# Nanobody substitutions against gamma-glutamylcyclotransferase

The target is gamma-glutamylcyclotransferase from Mucilaginibacter.

Target sequence: MEITNRFLFVYGTLLQPGNEFADYLNKHCKFINKGKVNGRLYDIGEYPGAVINNAEALFIHGGIFMMDEPEVILNIIDDYEGIGEAYDHPQEYTRELVNILTVNGAENCWMYLYNLPVSTYRQIISGDYMLYLNNAAK

Starting nanobody, numbered sequentially rather than by an antibody scheme: QVQLVESGGGLVQAGGSLRLSCAASGISFAPRSMAWYRQDPGKQRALVARILVYGNTKYDDSVKGRFTISRDNAKNTVHLQMNSLKPEDTAVYYCNARLFGMLEGYWGQGTQVTVSS

Every structure here, and every gain, loss or lack of change in binding, is computed rather than measured.

## Phe29→Leu/Tyr54→Arg

What does Phe29→Leu/Tyr54→Arg do to the binder's predicted affinity? It lowers it.

In the starting nanobody, Phe29 in CDR1 rests against target Glu46, and Tyr54 in CDR2 against target Leu116. With both rings gone, the design has no reliable placement, so neither substitution can be singled out. The starting nanobody remains the reference, the design that is built on and compared against.

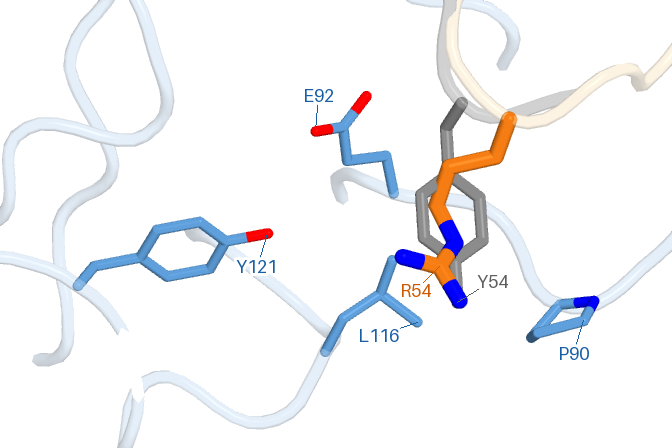
Binder Tyr54→Arg, with the old side chain in gray, the new one in orange and target Pro90, Glu92, Leu116 and Tyr121 in blue. Here and below, any dashes link polar atoms that lie close in one sampled model; some don't hold up in repeat predictions, and the text doesn't count them.

## Asn56→His/Phe100→Leu

What is the expected outcome of Asn56→His/Phe100→Leu? Probably diminished binding.

Binder Asn56 hydrogen-bonds to the backbone of target Pro90, while Phe100 in CDR3 lies against target Glu46 and Tyr47. Histidine may miss that bond and leucine offers no flat face, but the new contacts are too uncertain to check. The reference stands.

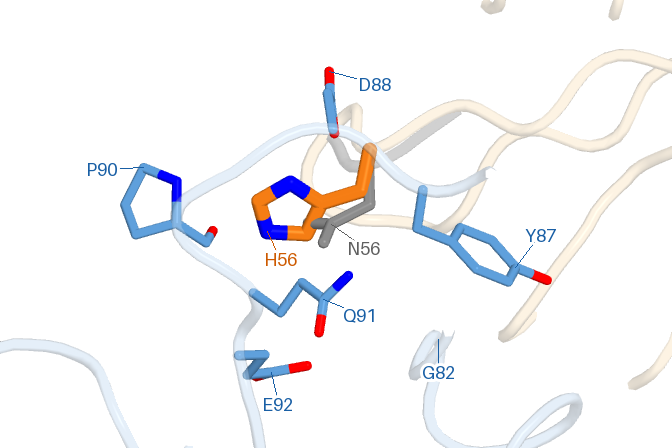
Binder Asn56→His near target Asp88, Pro90, Gln91 and Glu92.

## Phe29→Trp/Tyr54→Phe

Is Phe29→Trp/Tyr54→Phe predicted to let the binder engage the target more strongly? No, about as strongly.

Binder Trp29 keeps the contact with target Glu46, and the ring at 54 trades target Leu116 for Ile44 and Glu92. Binder Glu104 loses a backbone hydrogen bond to target Glu20. These aromatic exchanges seem tolerated together, but are not kept.

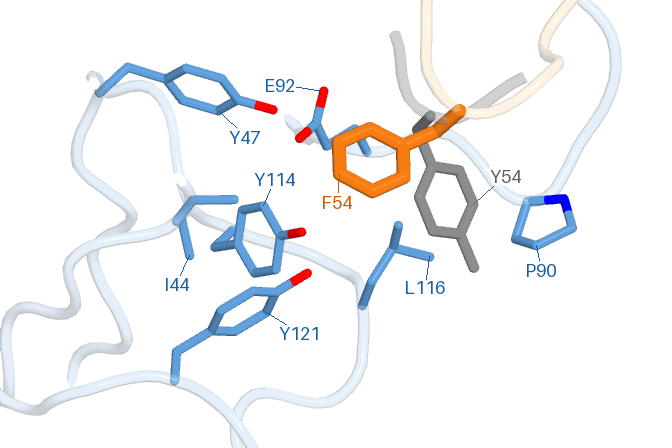
Binder Tyr54→Phe among target Ile44, Tyr47, Glu92 and Leu116.

## Thr57→Tyr

Where does the prediction put Thr57→Tyr: stronger binder, weaker binder or no change? Stronger binder.

Binder Thr57 hydrogen-bonds to target Asp88 through both backbone and side chain. Tyrosine keeps the backbone bonds and replaces the side-chain bond with packing, while binder Tyr54 gains contact with target Glu92. A broad ring may suit this target loop better than a small hydroxyl-bearing side chain. This design becomes the reference.

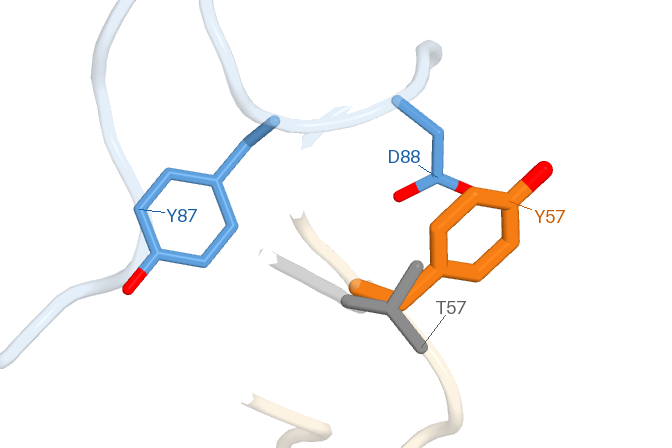
Binder Thr57→Tyr beside target Tyr87 and Asp88.

## Lys58→Trp/Glu104→Arg

Does the Lys58→Trp/Glu104→Arg design gain or lose predicted affinity? It loses a great deal.

Binder Lys58 forms a salt bridge with target Asp79 and lies along Ala86 and Tyr87, whereas binder Glu104 only grazes target Glu20. No dependable complex emerges for the new design. Tryptophan cannot supply the salt bridge, a plausible cause, though arginine may contribute. Both are dropped.

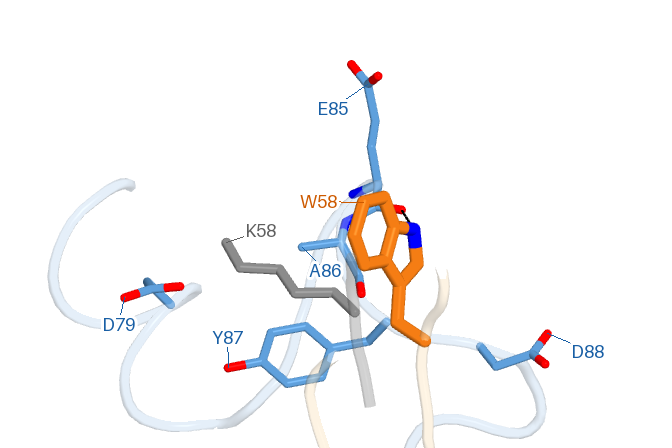
Binder Lys58→Trp near target Asp79, Ala86 and Tyr87.

## Arg32→Lys/Arg50→Lys

Does Arg32→Lys/Arg50→Lys tighten or loosen the modelled complex? It tightens it.

Binder Lys32 retains arginine's packing against target Tyr80 and its salt bridge to Glu81, but gives up the bridge to Glu92 and hydrogen bonds to the Tyr80 and Glu81 backbone. Binder Lys50 still pairs with target Asp79, and binder Arg98 now meets target Tyr80. Slimmer positive side chains may fit this acidic patch better, although their separate effects are unknown. Both join the reference.

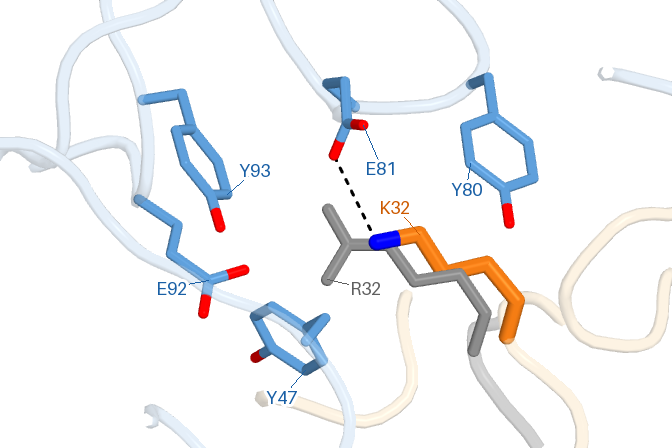
Binder Arg32→Lys near target Tyr80, Glu81 and Glu92.

## Tyr57→Ala/Leu103→Ala

What does Tyr57→Ala/Leu103→Ala do to computed affinity? It lowers it sharply.

Binder Tyr57 leans on target Asp88, and binder Leu103 nestles against target Glu20, Phe21 and Tyr24. Alanine could still make their backbone hydrogen bonds, so lost side-chain packing is the likelier explanation, though this design cannot be positioned with confidence. The reference is unchanged.

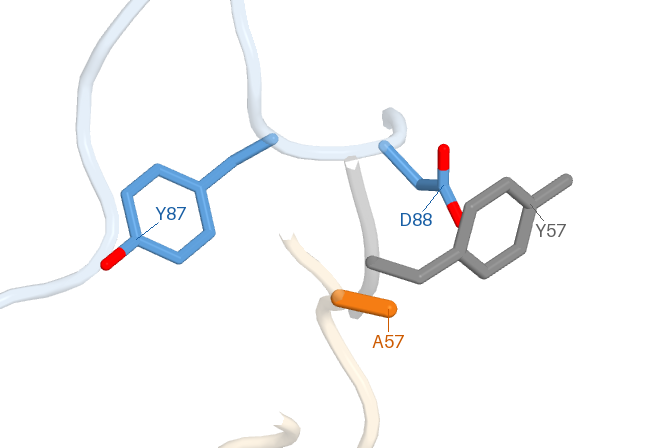
Binder Tyr57→Ala beside target Tyr87 and Asp88.

## Leu52→Ile/Leu103→Lys

What should we expect from Leu52→Ile/Leu103→Lys? Probably much weaker binding.

Binder Ile52 still meets target Gly82 and Tyr87, and binder Lys103 keeps leucine's partners. Binder Phe29, however, loses target Glu46. Placing a charge against the target's Phe21 and Tyr24 rings may be costly even with contacts preserved, but isoleucine's branching could also matter. Neither substitution is kept.

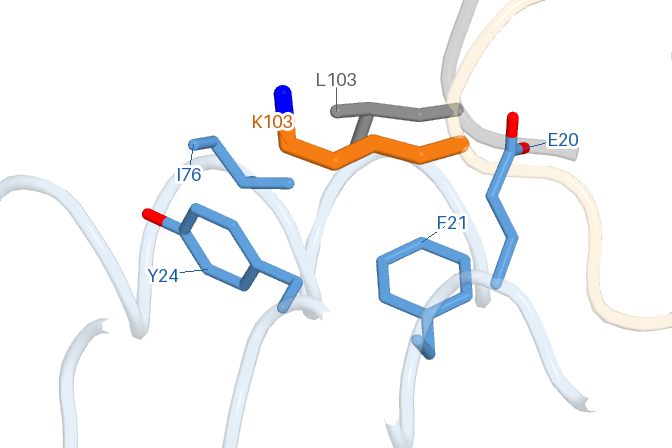
Binder Leu103→Lys with target Glu20, Phe21, Tyr24 and Ile76.

## Glu104→His

Will Glu104→His make the modelled binder engage more strongly? No, less strongly.

Both residues merely brush target Glu20. Removing a negative charge near another might look helpful, and the contacts do not explain the decline. The reference retains Glu104.

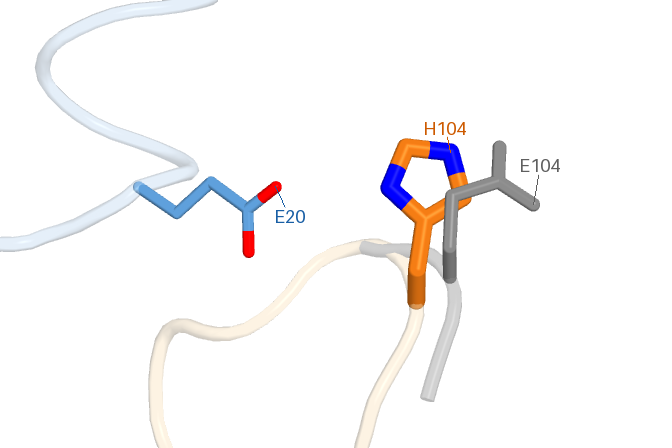
Binder Glu104→His near target Glu20.

## Tyr57→Ile/Met102→Leu

Is Tyr57→Ile/Met102→Leu predicted to give a stronger binder, a weaker one or no change? A weaker one.

Binder Ile57 preserves the backbone bonds to target Asp88 but loses tyrosine's packing. Binder Leu102 settles against target Glu20, where methionine only skims Glu20, Phe21 and Tyr80. Binder Asn56 gains a bond to the target's Asp88 backbone, while binder Tyr54 loses target Tyr47. The lost packing may outweigh the gains, and the reference stays.

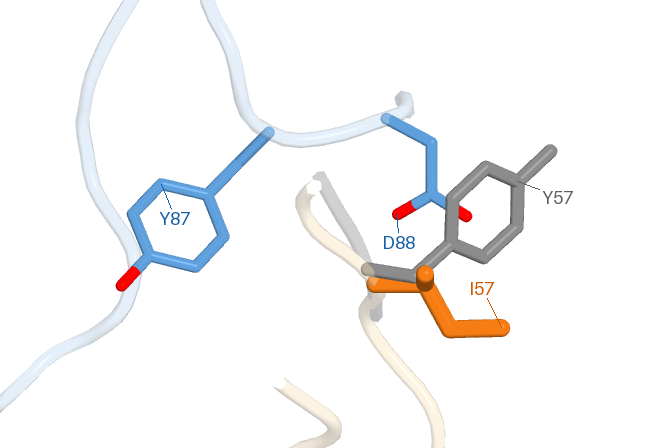
Binder Tyr57→Ile beside target Tyr87 and Asp88.

## Tyr54→Gly/Leu103→Met

Does Tyr54→Gly/Leu103→Met gain or lose computed affinity? It gains affinity.

Binder Gly54 largely gives up tyrosine's contacts with target Tyr47 and Glu92. Its neighbours pick up others: Val53 meets target Tyr47, and Asn56 touches target Gln91 and hydrogen-bonds to the Asp88 backbone. Binder Met103 preserves leucine's backbone bond to target Glu20 and its packing against Glu20, Phe21 and Tyr24. Removing the ring may let CDR2 settle closer, though methionine could also help. The reference now carries both.

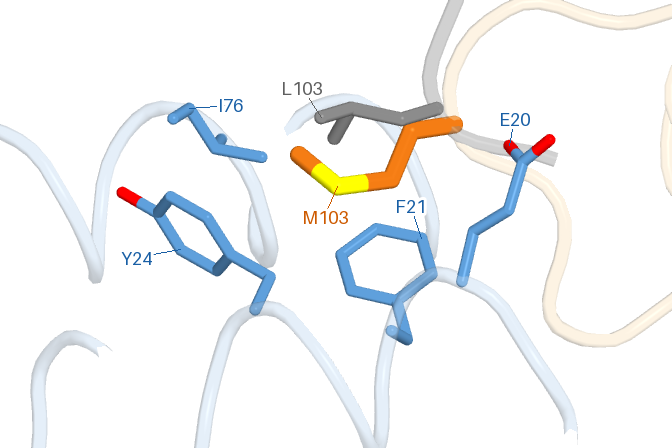
Binder Leu103→Met with target Glu20, Phe21, Tyr24 and Ile76.

## Lys32→Ser/Phe100→Gln

In the model, does Lys32→Ser/Phe100→Gln tighten or loosen the complex? It loosens it greatly.

Binder Lys32 sits against target Tyr80 and Glu81, forming a salt bridge with the latter, and binder Phe100 contacts target Tyr47. The design yields no trustworthy arrangement. Losing the charge, the ring or both probably accounts for the drop, and the reference holds.

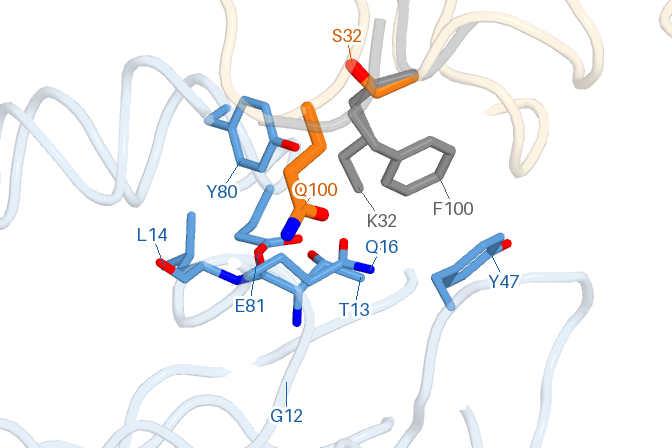
Binder Lys32→Ser/Phe100→Gln overlaid on the reference pose, near target Tyr47, Tyr80 and Glu81.

## Lys58→Leu

What does Lys58→Leu do to predicted affinity? It lowers it steeply.

Here binder Lys58 changes alone. Leucine could in principle cover target Ala86 and Tyr87, but cannot pair with Asp79. Although the new pose is uncertain, this result and the earlier tryptophan design both suggest that the positive charge matters. Lys58 stays.

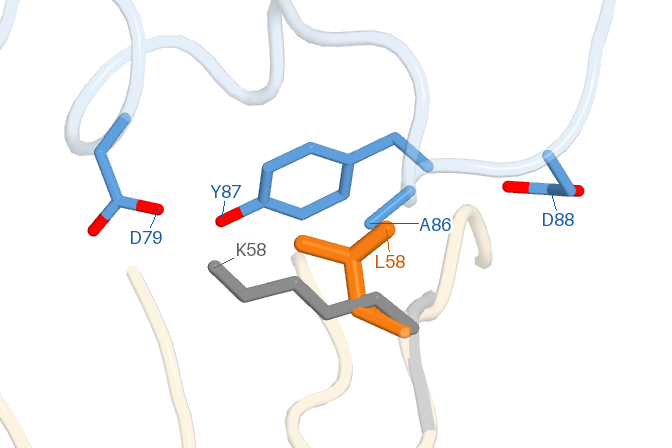
Binder Lys58→Leu overlaid on the reference pose, near target Asp79, Ala86 and Tyr87.

## Gly54→Phe

What is the expected effect of Gly54→Phe? Probably diminished binding.

The ring reaches target Glu92 and Leu116, adding packing that glycine lacks. Yet binder Val53 loses target Tyr47, and binder Asn56 loses target Gln91 and its bond to the Glu92 backbone. This supports the idea that bulk at 54 displaces useful neighbours. The reference keeps glycine.

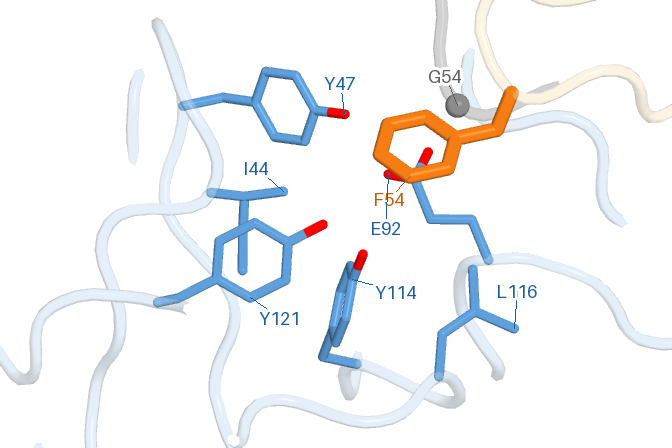
Binder Gly54→Phe among target Tyr47, Glu92 and Leu116.

## Gly55→Asp

Is Gly55→Asp predicted to let the binder hold the target more strongly? No, far less strongly.

Binder Gly55 scarcely reaches target Asp88, and aspartate finds no consistent partner. Next door, Asn56 gains a bond to the target's Gly82 backbone but loses those to the Asp88 side chain and the Pro90 and Glu92 backbone. Aspartate may distort a turn that needs glycine, or be repelled by the acidic surface. It is not kept.

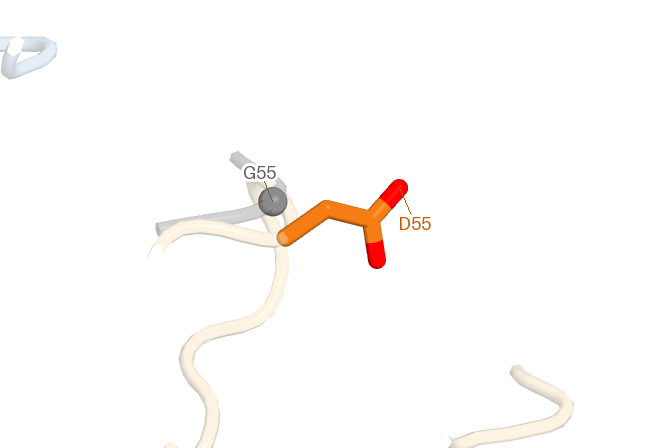
Binder Gly55→Asp, with no target residue close enough to draw.

## What the target wants from a binder

The best design combines Arg32→Lys/Arg50→Lys/Tyr54→Gly/Thr57→Tyr/Leu103→Met. It is predicted to bind far better than the starting nanobody, with moderate confidence in its interface.

Its sequence: QVQLVESGGGLVQAGGSLRLSCAASGISFAPKSMAWYRQDPGKQRALVAKILVGGNYKYDDSVKGRFTISRDNAKNTVHLQMNSLKPEDTAVYYCNARLFGMMEGYWGQGTQVTVSS

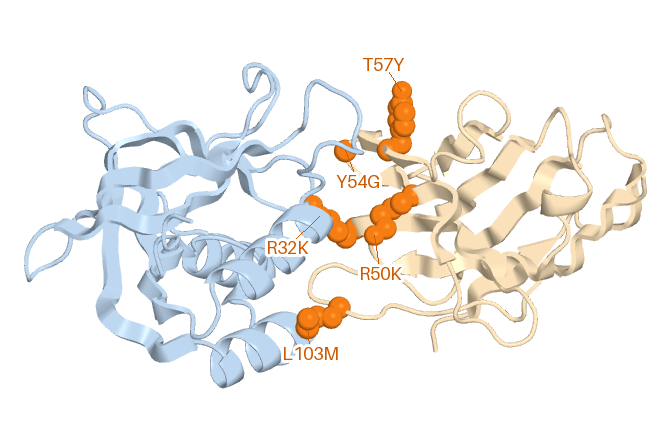
The final complex, with the target pale blue, the binder pale orange and side chains that differ from the start as orange spheres.

The predictions favor positive charges facing the target's acidic helix: binder Lys32 at target Glu81, and binder Lys50 and Lys58 at target Asp79. Along the target loop from Asp88 to Glu92, they favor the binder's Tyr57 ring and Asn56 hydrogen bonds, with glycines at 54 and 55 apparently letting these sit well.

They also favor a sizeable nonpolar side chain at binder 103, methionine or leucine, against target Phe21 and Tyr24, with the binder's Gly101 backbone bonding nearby. Aromatic residues at binder 29 and 100 appear to suit target Glu46 and Tyr47, although the evidence for 29, 100 and 103 comes only from paired substitutions.

The predictions argue against removing the charge at binder 58, adding a ring at 54, or placing aspartate at 55 or histidine at 104. Less directly, they discourage an uncharged residue at 32, alanine or isoleucine at 57, and alanine or lysine at 103.